Designing a minibinder against Peptococcus thioredoxin 1

The target is thioredoxin 1 from Peptococcus: MMNISEMDQALFDERIQNNKETCIIVFTKESCNVCRKLEPIVDKLAAEYTAENKPVQFYHMDVLQPDARKIFKSWKLVGVPQTVFIREGEYVDALPGALNEAILRKEIDALINPKESFVDRLKGLFK

The starting binder is: MRERLTEDQLRQIREDLRDYYRGEGDEFEVEYEIDEDDDFFPHILVAYRRRRRNEDEREELFGVQAESPEELLIAFRAFLRR

Predicted structure:
Amino acid sequence: MMNISEMDQALFDERIQNNKETCIIVFTKESCNVCRKLEPIVDKLAAEYTAENKPVQFYHMDVLQPDARKIFKSWKLVGVPQTVFIREGEYVDALPGALNEAILRKEIDALINPKESFVDRLKGLFK
Amino acid sequence: MRERLTEDQLRQIREDLRDYYRGEGDEFEVEYEIDEDDDFFPHILVAYRRRRRNEDEREELFGVQAESPEELLIAFRAFLRR
């Protein structure tokens, strides 16, 4: 069980669509051994980023819940776990699979401090 | 009976990992299994790297569960685009 907030449809509408939050949404399910490898890493990063007052929030969704599955499918996602990156209420990208901490940290930092200029052609730097 | 990833597809996954991480002489392993009790995401793929300098240990690079072999491949490709 993850320590970060569970997001339901009402919270999604409020935080993502109305408030235009920048956040991470992690999709998992209960019977998923691969998901269990990712969850402690996400919990650790969420605690760290919150303690440092970084401008990013962390949520999880159970992909087997109907509302979460509808959102999941609307983003054309396949497979779990999935880490979804939202910037100012807009879907930016998703990384499938159990990722290591270094990859997640790099991508979360890129979400918070994007380089949208000429350097964006070097998009591999934000992975 | 569920459709499975073929040996050719598993070989291609290893080749794609080698191309993505090219130039290091590393070896890549892929474990694939089906969880018959999982109604939604029965196909499980985990990829590992053995670095040339530390061949006794393998590093997990990627793990995902998907609904079908095709969805596993889509997820794997999405991972490699990063």

All structures here are predictions, and every outcome is computed from their interfaces rather than measured.

The first variant, D38->S/F62->L, is a far poorer predicted binder than the starting design. Binder loop residue D38 forms a salt bridge with target K29, which the short, neutral serine hardly reaches. F62, on the binder's third strand, lies against target P96 and G97, and leucine only grazes that surface. Either loss could matter, and the start remains the running best.

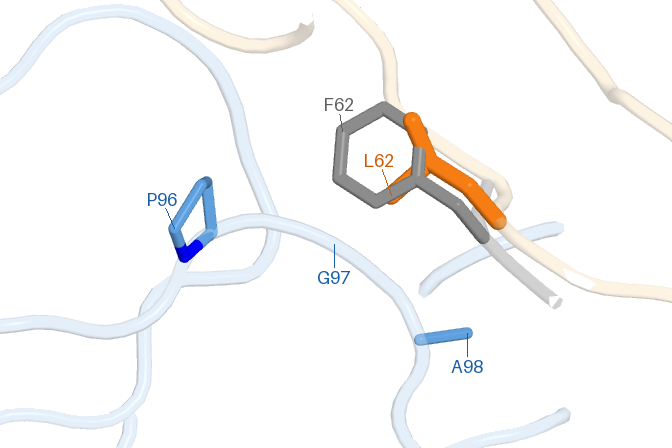
F62->L beside target P96, G97 and A98, with the old side chain gray, the new one orange and target residues blue. Here and below, any dashes link polar atoms that lie close in one sampled model; only those that persist from model to model count as bonds in the text.

With F41->L/A75->M, the modelled interaction gets weaker. The binder's loop phenylalanine spans target K29, V63, G79 and V80, whereas leucine keeps only K29 and V80. On the binder's second helix, methionine fills in against target V78 through V80, Q82 and P96, but binder F62 loses P96 and binder V64 loses G79. The larger residue may be crowding its neighbors.

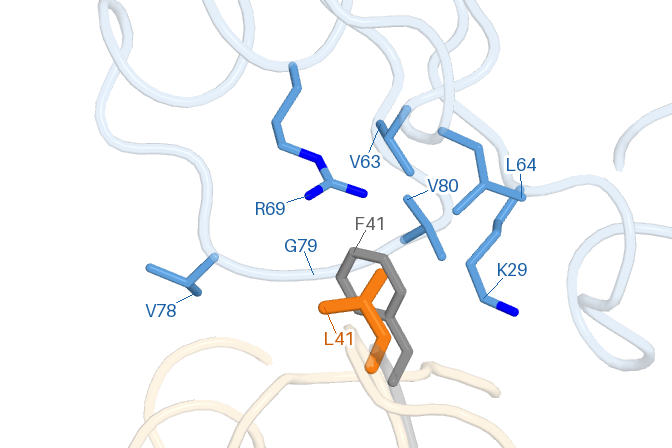
F41->L with target K29, V63, G79 and V80.

F40->I/E60->N/V64->K/A78->I scores far below the running best. The isoleucines retain the old contacts with target L64 and P96, but asparagine gives up the salt bridge from binder E60 to target K37. Lysine hydrogen-bonds to the target backbone at V78, G79 and P81, yet it brings a charge into the largely nonpolar site that valine occupied, and shedding its water may cost more than those bonds return.

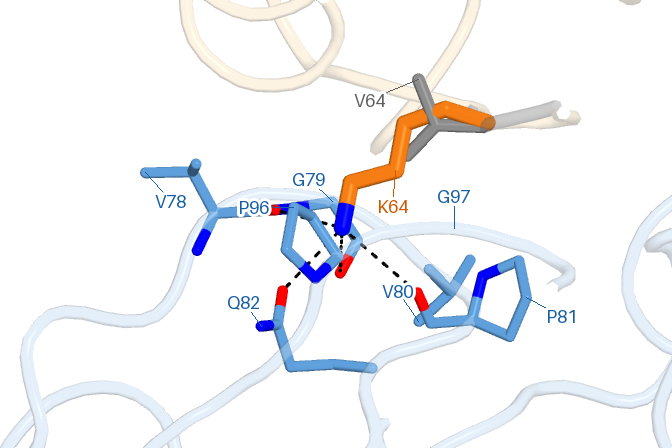
V64->K with target V78 through Q82, P96 and G97.

F62->M/G63->S/Q65->F/F79->I is computed to be strongly unfavorable, and the binder finds no reliable placement. In the running best, binder G63 and Q65 make backbone hydrogen bonds to target A98 and V80, while binder F62 and F79 cover target P96, G97 and L99. So much changes around this strand that no single mutation can be blamed.

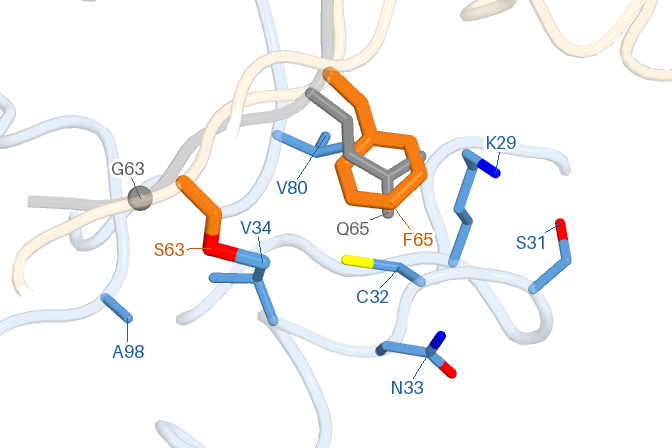
Q65->F/G63->S with target C32, N33, V34, V80 and A98.

Q65->I/E71->F is also predicted to be very harmful, again without a trustworthy model of the complex. The binder's glutamine lies against target C32 and V34 and hydrogen-bonds to the N33 backbone, and its glutamate, on the second helix, rests on target V78. Both become hydrophobic, but there are no dependable new contacts to show what that does.

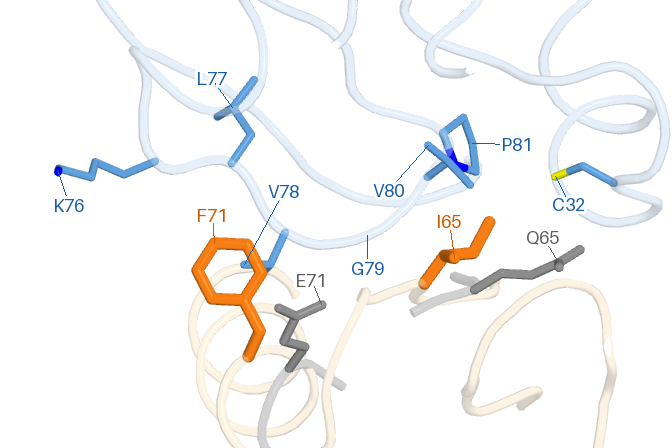
Q65->I/E71->F laid onto the earlier design's pose, with target C32 and V78 through P81.

For F40->W/F41->Y/G63->L/E71->Y, the modelled interaction gets much weaker. Tryptophan adds target R69 to L64, the tyrosines keep their predecessors' partners, and leucine reaches target V34 and K37 while preserving the backbone bond to A98. Apart from binder V64 slipping off target V80, the contacts offer little explanation for so large a drop.

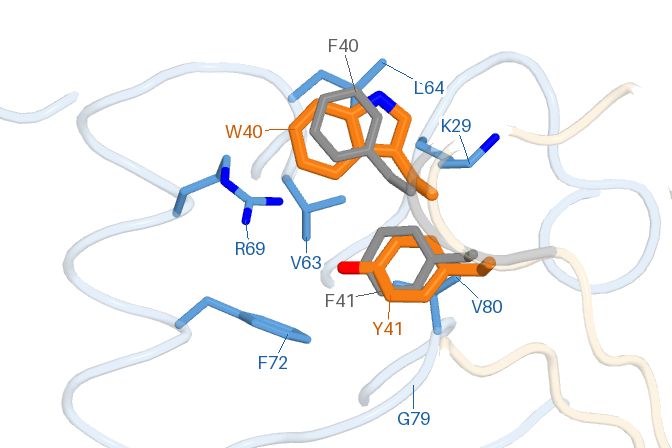
F41->Y/F40->W with target K29, V63, L64, R69, G79 and V80.

A66->F/R82->Y makes a much poorer predicted binder. Phenylalanine on the third strand only brushes target G79, as alanine did, and tyrosine at the binder's C-terminus keeps target L95 while adding a hydrogen bond to D93. The losses lie elsewhere, with binder F62 leaving target G97 and binder F79 leaving L99, which suggests that the added bulk shifts the fit.

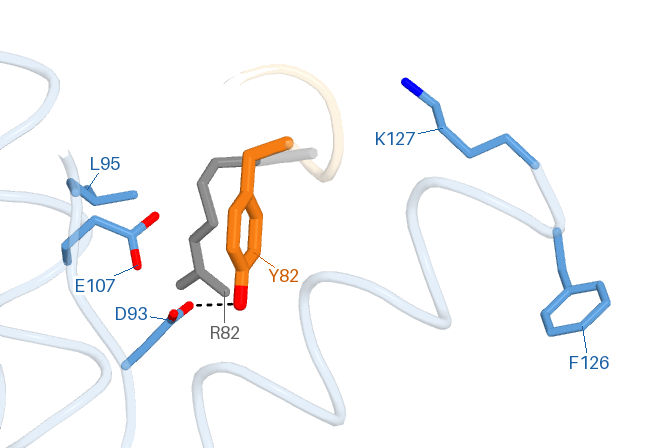
R82->Y with target D93, L95 and E107.

F40->H/F41->Y/V64->T/E71->A scores well below the running best. Histidine gains a hydrogen bond to target R69, tyrosine trades target G79 for L64, and alanine still meets target V78. Threonine bonds to the target V80 backbone but loses valine's nonpolar contacts with G79, V80 and G97. A plausible reading is that this site prefers a hydrocarbon to a hydroxyl.

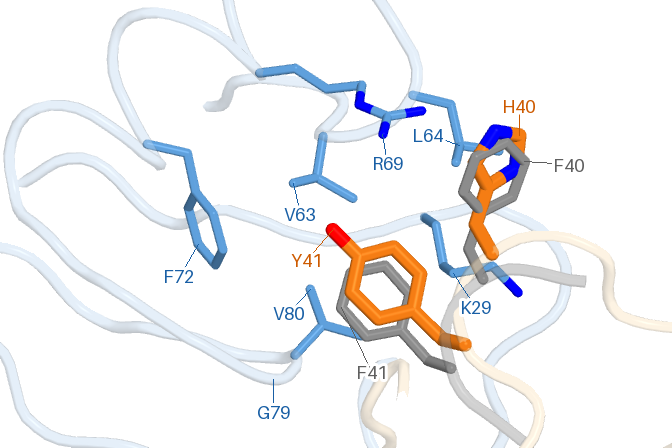
F41->Y/F40->H with target K29, V63, L64, R69, G79 and V80.

Next, F40->Q/L61->I/G63->E/A78->G is computed to be highly unfavorable. Glutamine reaches target R69, but glutamate at binder position 63 engages target C32 through V34 and gives up the backbone bond to A98. Isoleucine has no lasting target contact, and glycine nearly lets go of P96. With binder E60 and F62 also losing packing, the strand appears to have shifted.

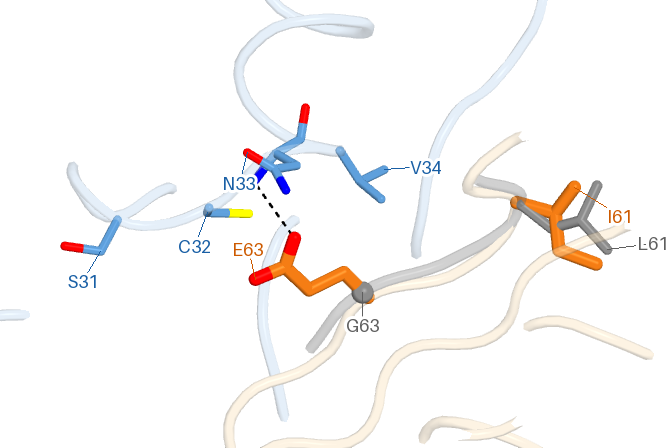
G63->E/L61->I, the old binder laid onto the new pose, with target S31 through V34.

D38->N/Q65->F/I74->R/A78->V weakens the modelled interaction greatly. Asparagine reduces the salt bridge with target K29 to a hydrogen bond. Phenylalanine keeps target C32 and the V80 backbone bond but loses N33 and V34. Arginine and valine preserve the helix's contacts with target V78 and P96, yet binder F62 and F79 come away from P96, G97 and L99, which may be the larger cost.

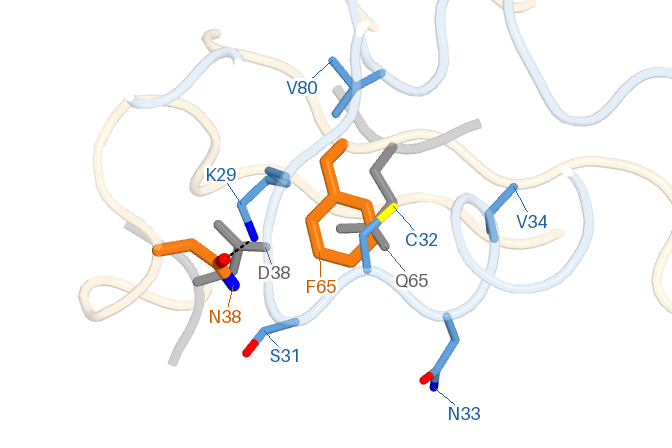
Q65->F/D38->N with target K29, S31 through V34, and V80.

E60->F/V64->I is a better predicted binder and becomes the running best. Phenylalanine forfeits the salt bridge with target K37 but lies against that lysine and A98, and a lysine's long hydrocarbon stem is a reasonable partner for a ring. Isoleucine keeps valine's contacts and extends to target P96, which binder F62 relinquishes. Added nonpolar coverage probably explains the gain, though the two mutations cannot be separated.

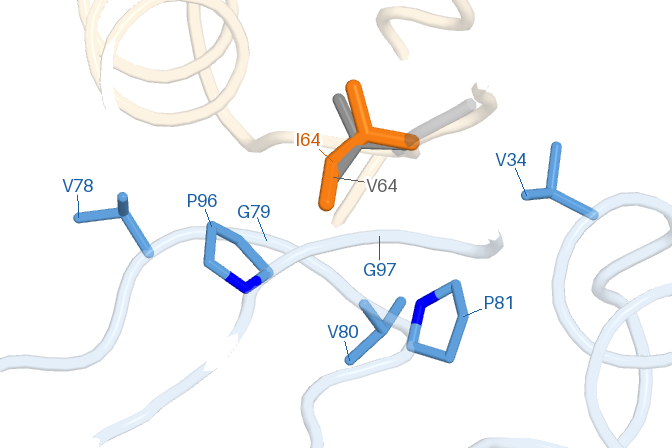
V64->I with target G79, V80, P96 and G97.

On this new background, F60->R/A75->V is predicted to be very harmful. Arginine retains the ring's partners and hydrogen-bonds to the target backbone at A98 and L99, but it places a positive charge beside target K37. Valine presses on target V78 and P96, while binder A78 loses P96. Charge repulsion and crowding of the helix are both possible causes.

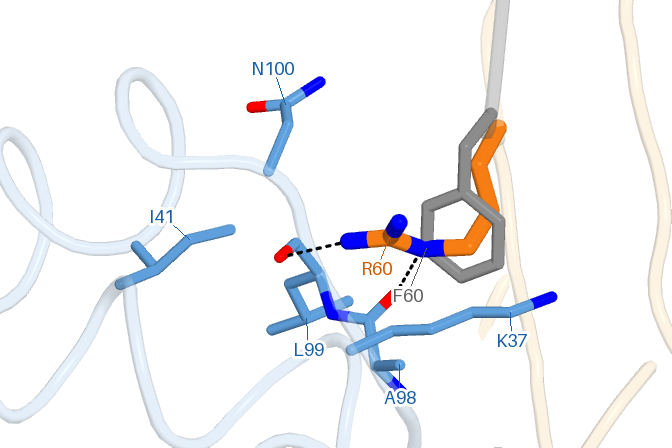
F60->R with target K37, A98 and L99.

F41->L/A75->G scores about level with the running best and is not kept. Leucine again gives up target V63 and G79, binder F40 moves from target L64 to V63, and glycine, like alanine, only skims V78 and P96. Since leucine is tolerated here, methionine becomes the likelier culprit in the earlier F41->L/A75->M, although the backgrounds differ.

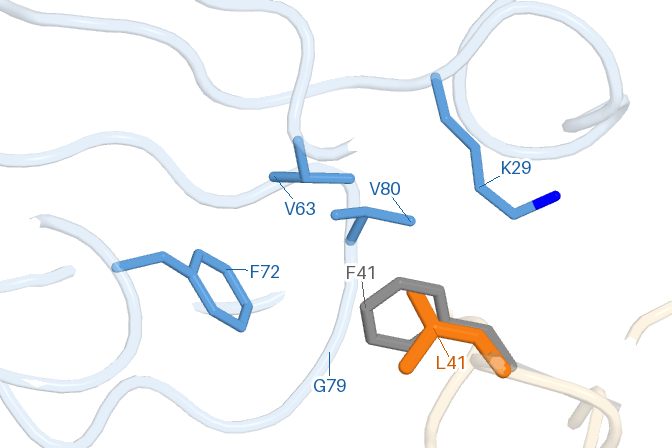
F41->L with target K29, V63, G79 and V80.

F41->T/L61->K/G63->I/R82->N scores far below the running best and yields no credible docking. In the running best, binder R82 forms salt bridges with target D93 and E107, which asparagine cannot reproduce. The variant also removes the binder's F41 ring, adds a charge at marginal L61 and puts a branched side chain where G63 meets target A98. Their separate effects are unknown.

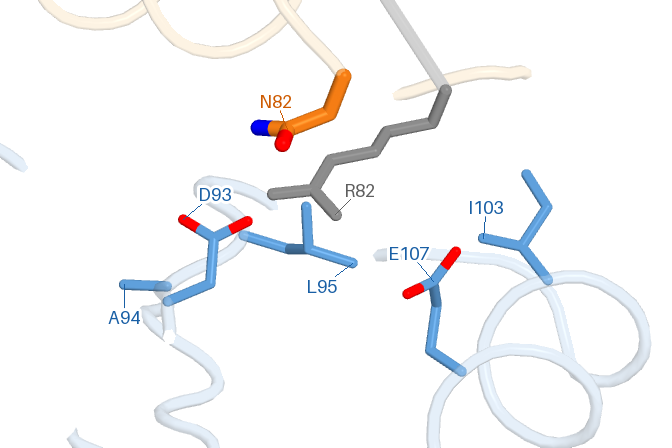
R82->N with target D93, A94, L95 and E107.

With D38->N/F62->P/F79->L/R82->K, the modelled interaction gets far weaker. Asparagine offers hydrogen bonds to target K29 and S31 in place of the salt bridge, leucine moves from target L99 to P96, and lysine holds none of arginine's contacts despite sharing its charge. Proline touches target G97 and A98 but lacks a backbone NH and suits strands poorly, perhaps explaining why binder I64 loses G79, V80 and P96.

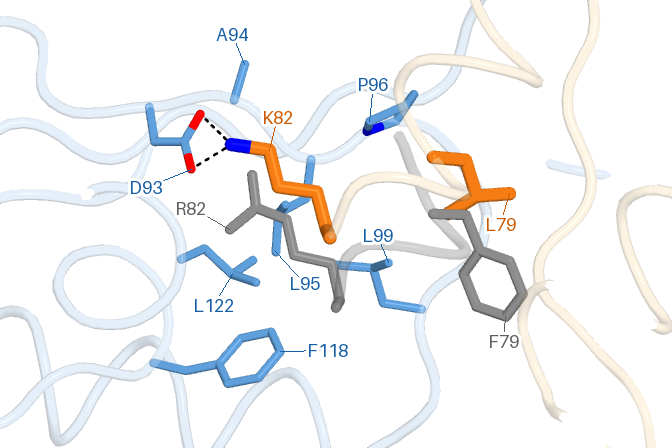
R82->K/F79->L with target D93, L95, P96 and L99.

L61->F/I64->T/Q65->F/A75->R is computed to be strongly unfavorable, leaving the binder's position uncertain. It makes position 64 polar where isoleucine covered target G79, V80, P96 and G97, puts a ring where glutamine met C32 and V34, and enlarges two binder residues that had only glancing contacts. T64 and F65 each appeared in poorly scoring variants before, but never alone.

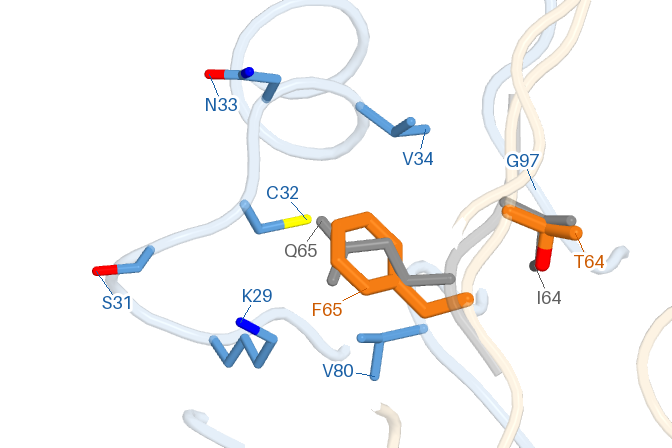
Q65->F/I64->T with target C32, V34, V80 and G97.

F41->H/A66->P/I74->F/A75->K gives a far poorer predicted binder. Histidine retains only target G79, and neither proline nor the new phenylalanine keeps a steady hold on the target. Lysine reaches the target V78 backbone and P96, but binder F40 loses target L64 and binder I64 loses G79 and V80. New contacts with target N33, K37 and I41 suggest that the binder has tilted.

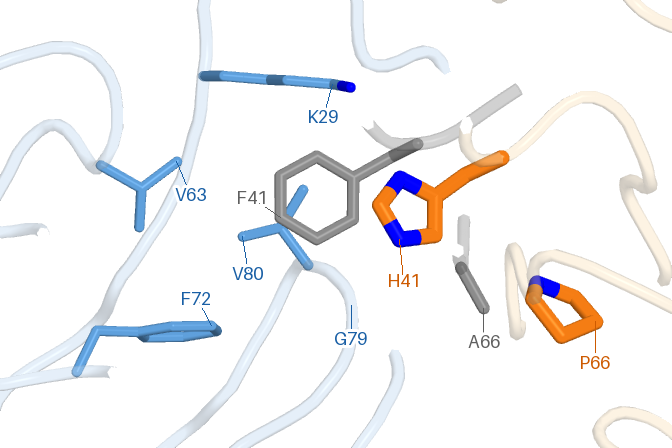
F41->H/A66->P with target K29, V63, G79 and V80.

F62->W/Q65->I/E71->D/A78->K scores above the running best and replaces it. Tryptophan covers target P96 as well as G97 and hydrogen-bonds to the P96 backbone. Isoleucine lies against target K29, C32 and V80 with the backbone bond to V80 intact, and aspartate stays on target V78. Lysine keeps P96, bonds to the A94 backbone and takes over the D93 salt bridge from binder R82. No one mutation can take the credit, but I65 is evidently acceptable here, so its earlier result may reflect its partner F71 or the older background.

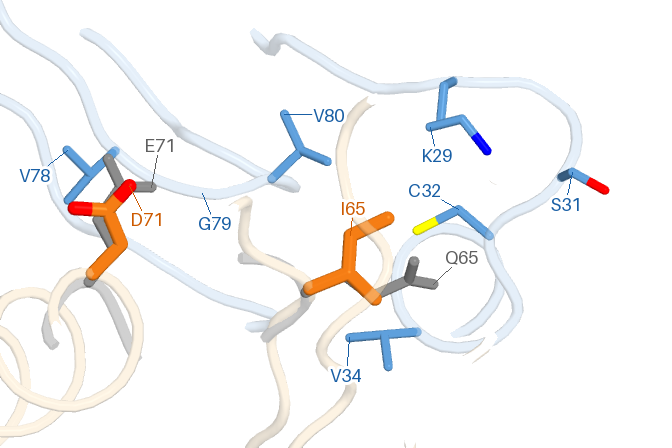
Q65->I/E71->D with target K29, C32, V78 and V80.

The overall best thus carries E60->F/V64->I and F62->W/Q65->I/E71->D/A78->K. It is a far better predicted binder than the start, with a confidently modelled interface: MRERLTEDQLRQIREDLRDYYRGEGDEFEVEYEIDEDDDFFPHILVAYRRRRRNEDEREFLWGIIAESPEDLLIAFRKFLRR

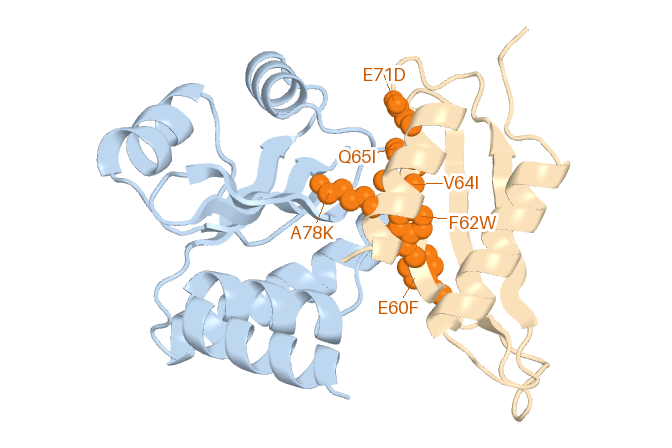
The whole final complex, target pale blue and binder pale orange, with side chains that differ from the start as orange spheres.

For this target, the predictions favor a binder strand held by backbone hydrogen bonds, from position 63 to target A98 and from 65 to target V80, and lined with nonpolar side chains. That means aromatic rings at 60 and 62, against target K37 and the P96 and G97 surface, and isoleucines at 64 and 65 around target V80. Glycine is the safest choice at 63. The binder's loop is best left with F40 near target L64 and phenylalanine at 41, though leucine can serve there. The helix supplies I74 for target V78, a small residue at 75, and F79 for target L99 and I103, with R82 just beyond it against L95.

The favored charges face complementary ones around this core: binder D38 with target K29, binder E67 with target K73, and binder K78 with target D93. The predictions argue against polar or charged residues at 64, a positive charge facing target K37, proline in the strand, phenylalanine at 65 and bulk at 75. Those cautions all come from combined mutations, so they remain inferences, and extra hydrogen bonds or larger side chains often accompany a poorer prediction when the existing nonpolar fit is disturbed.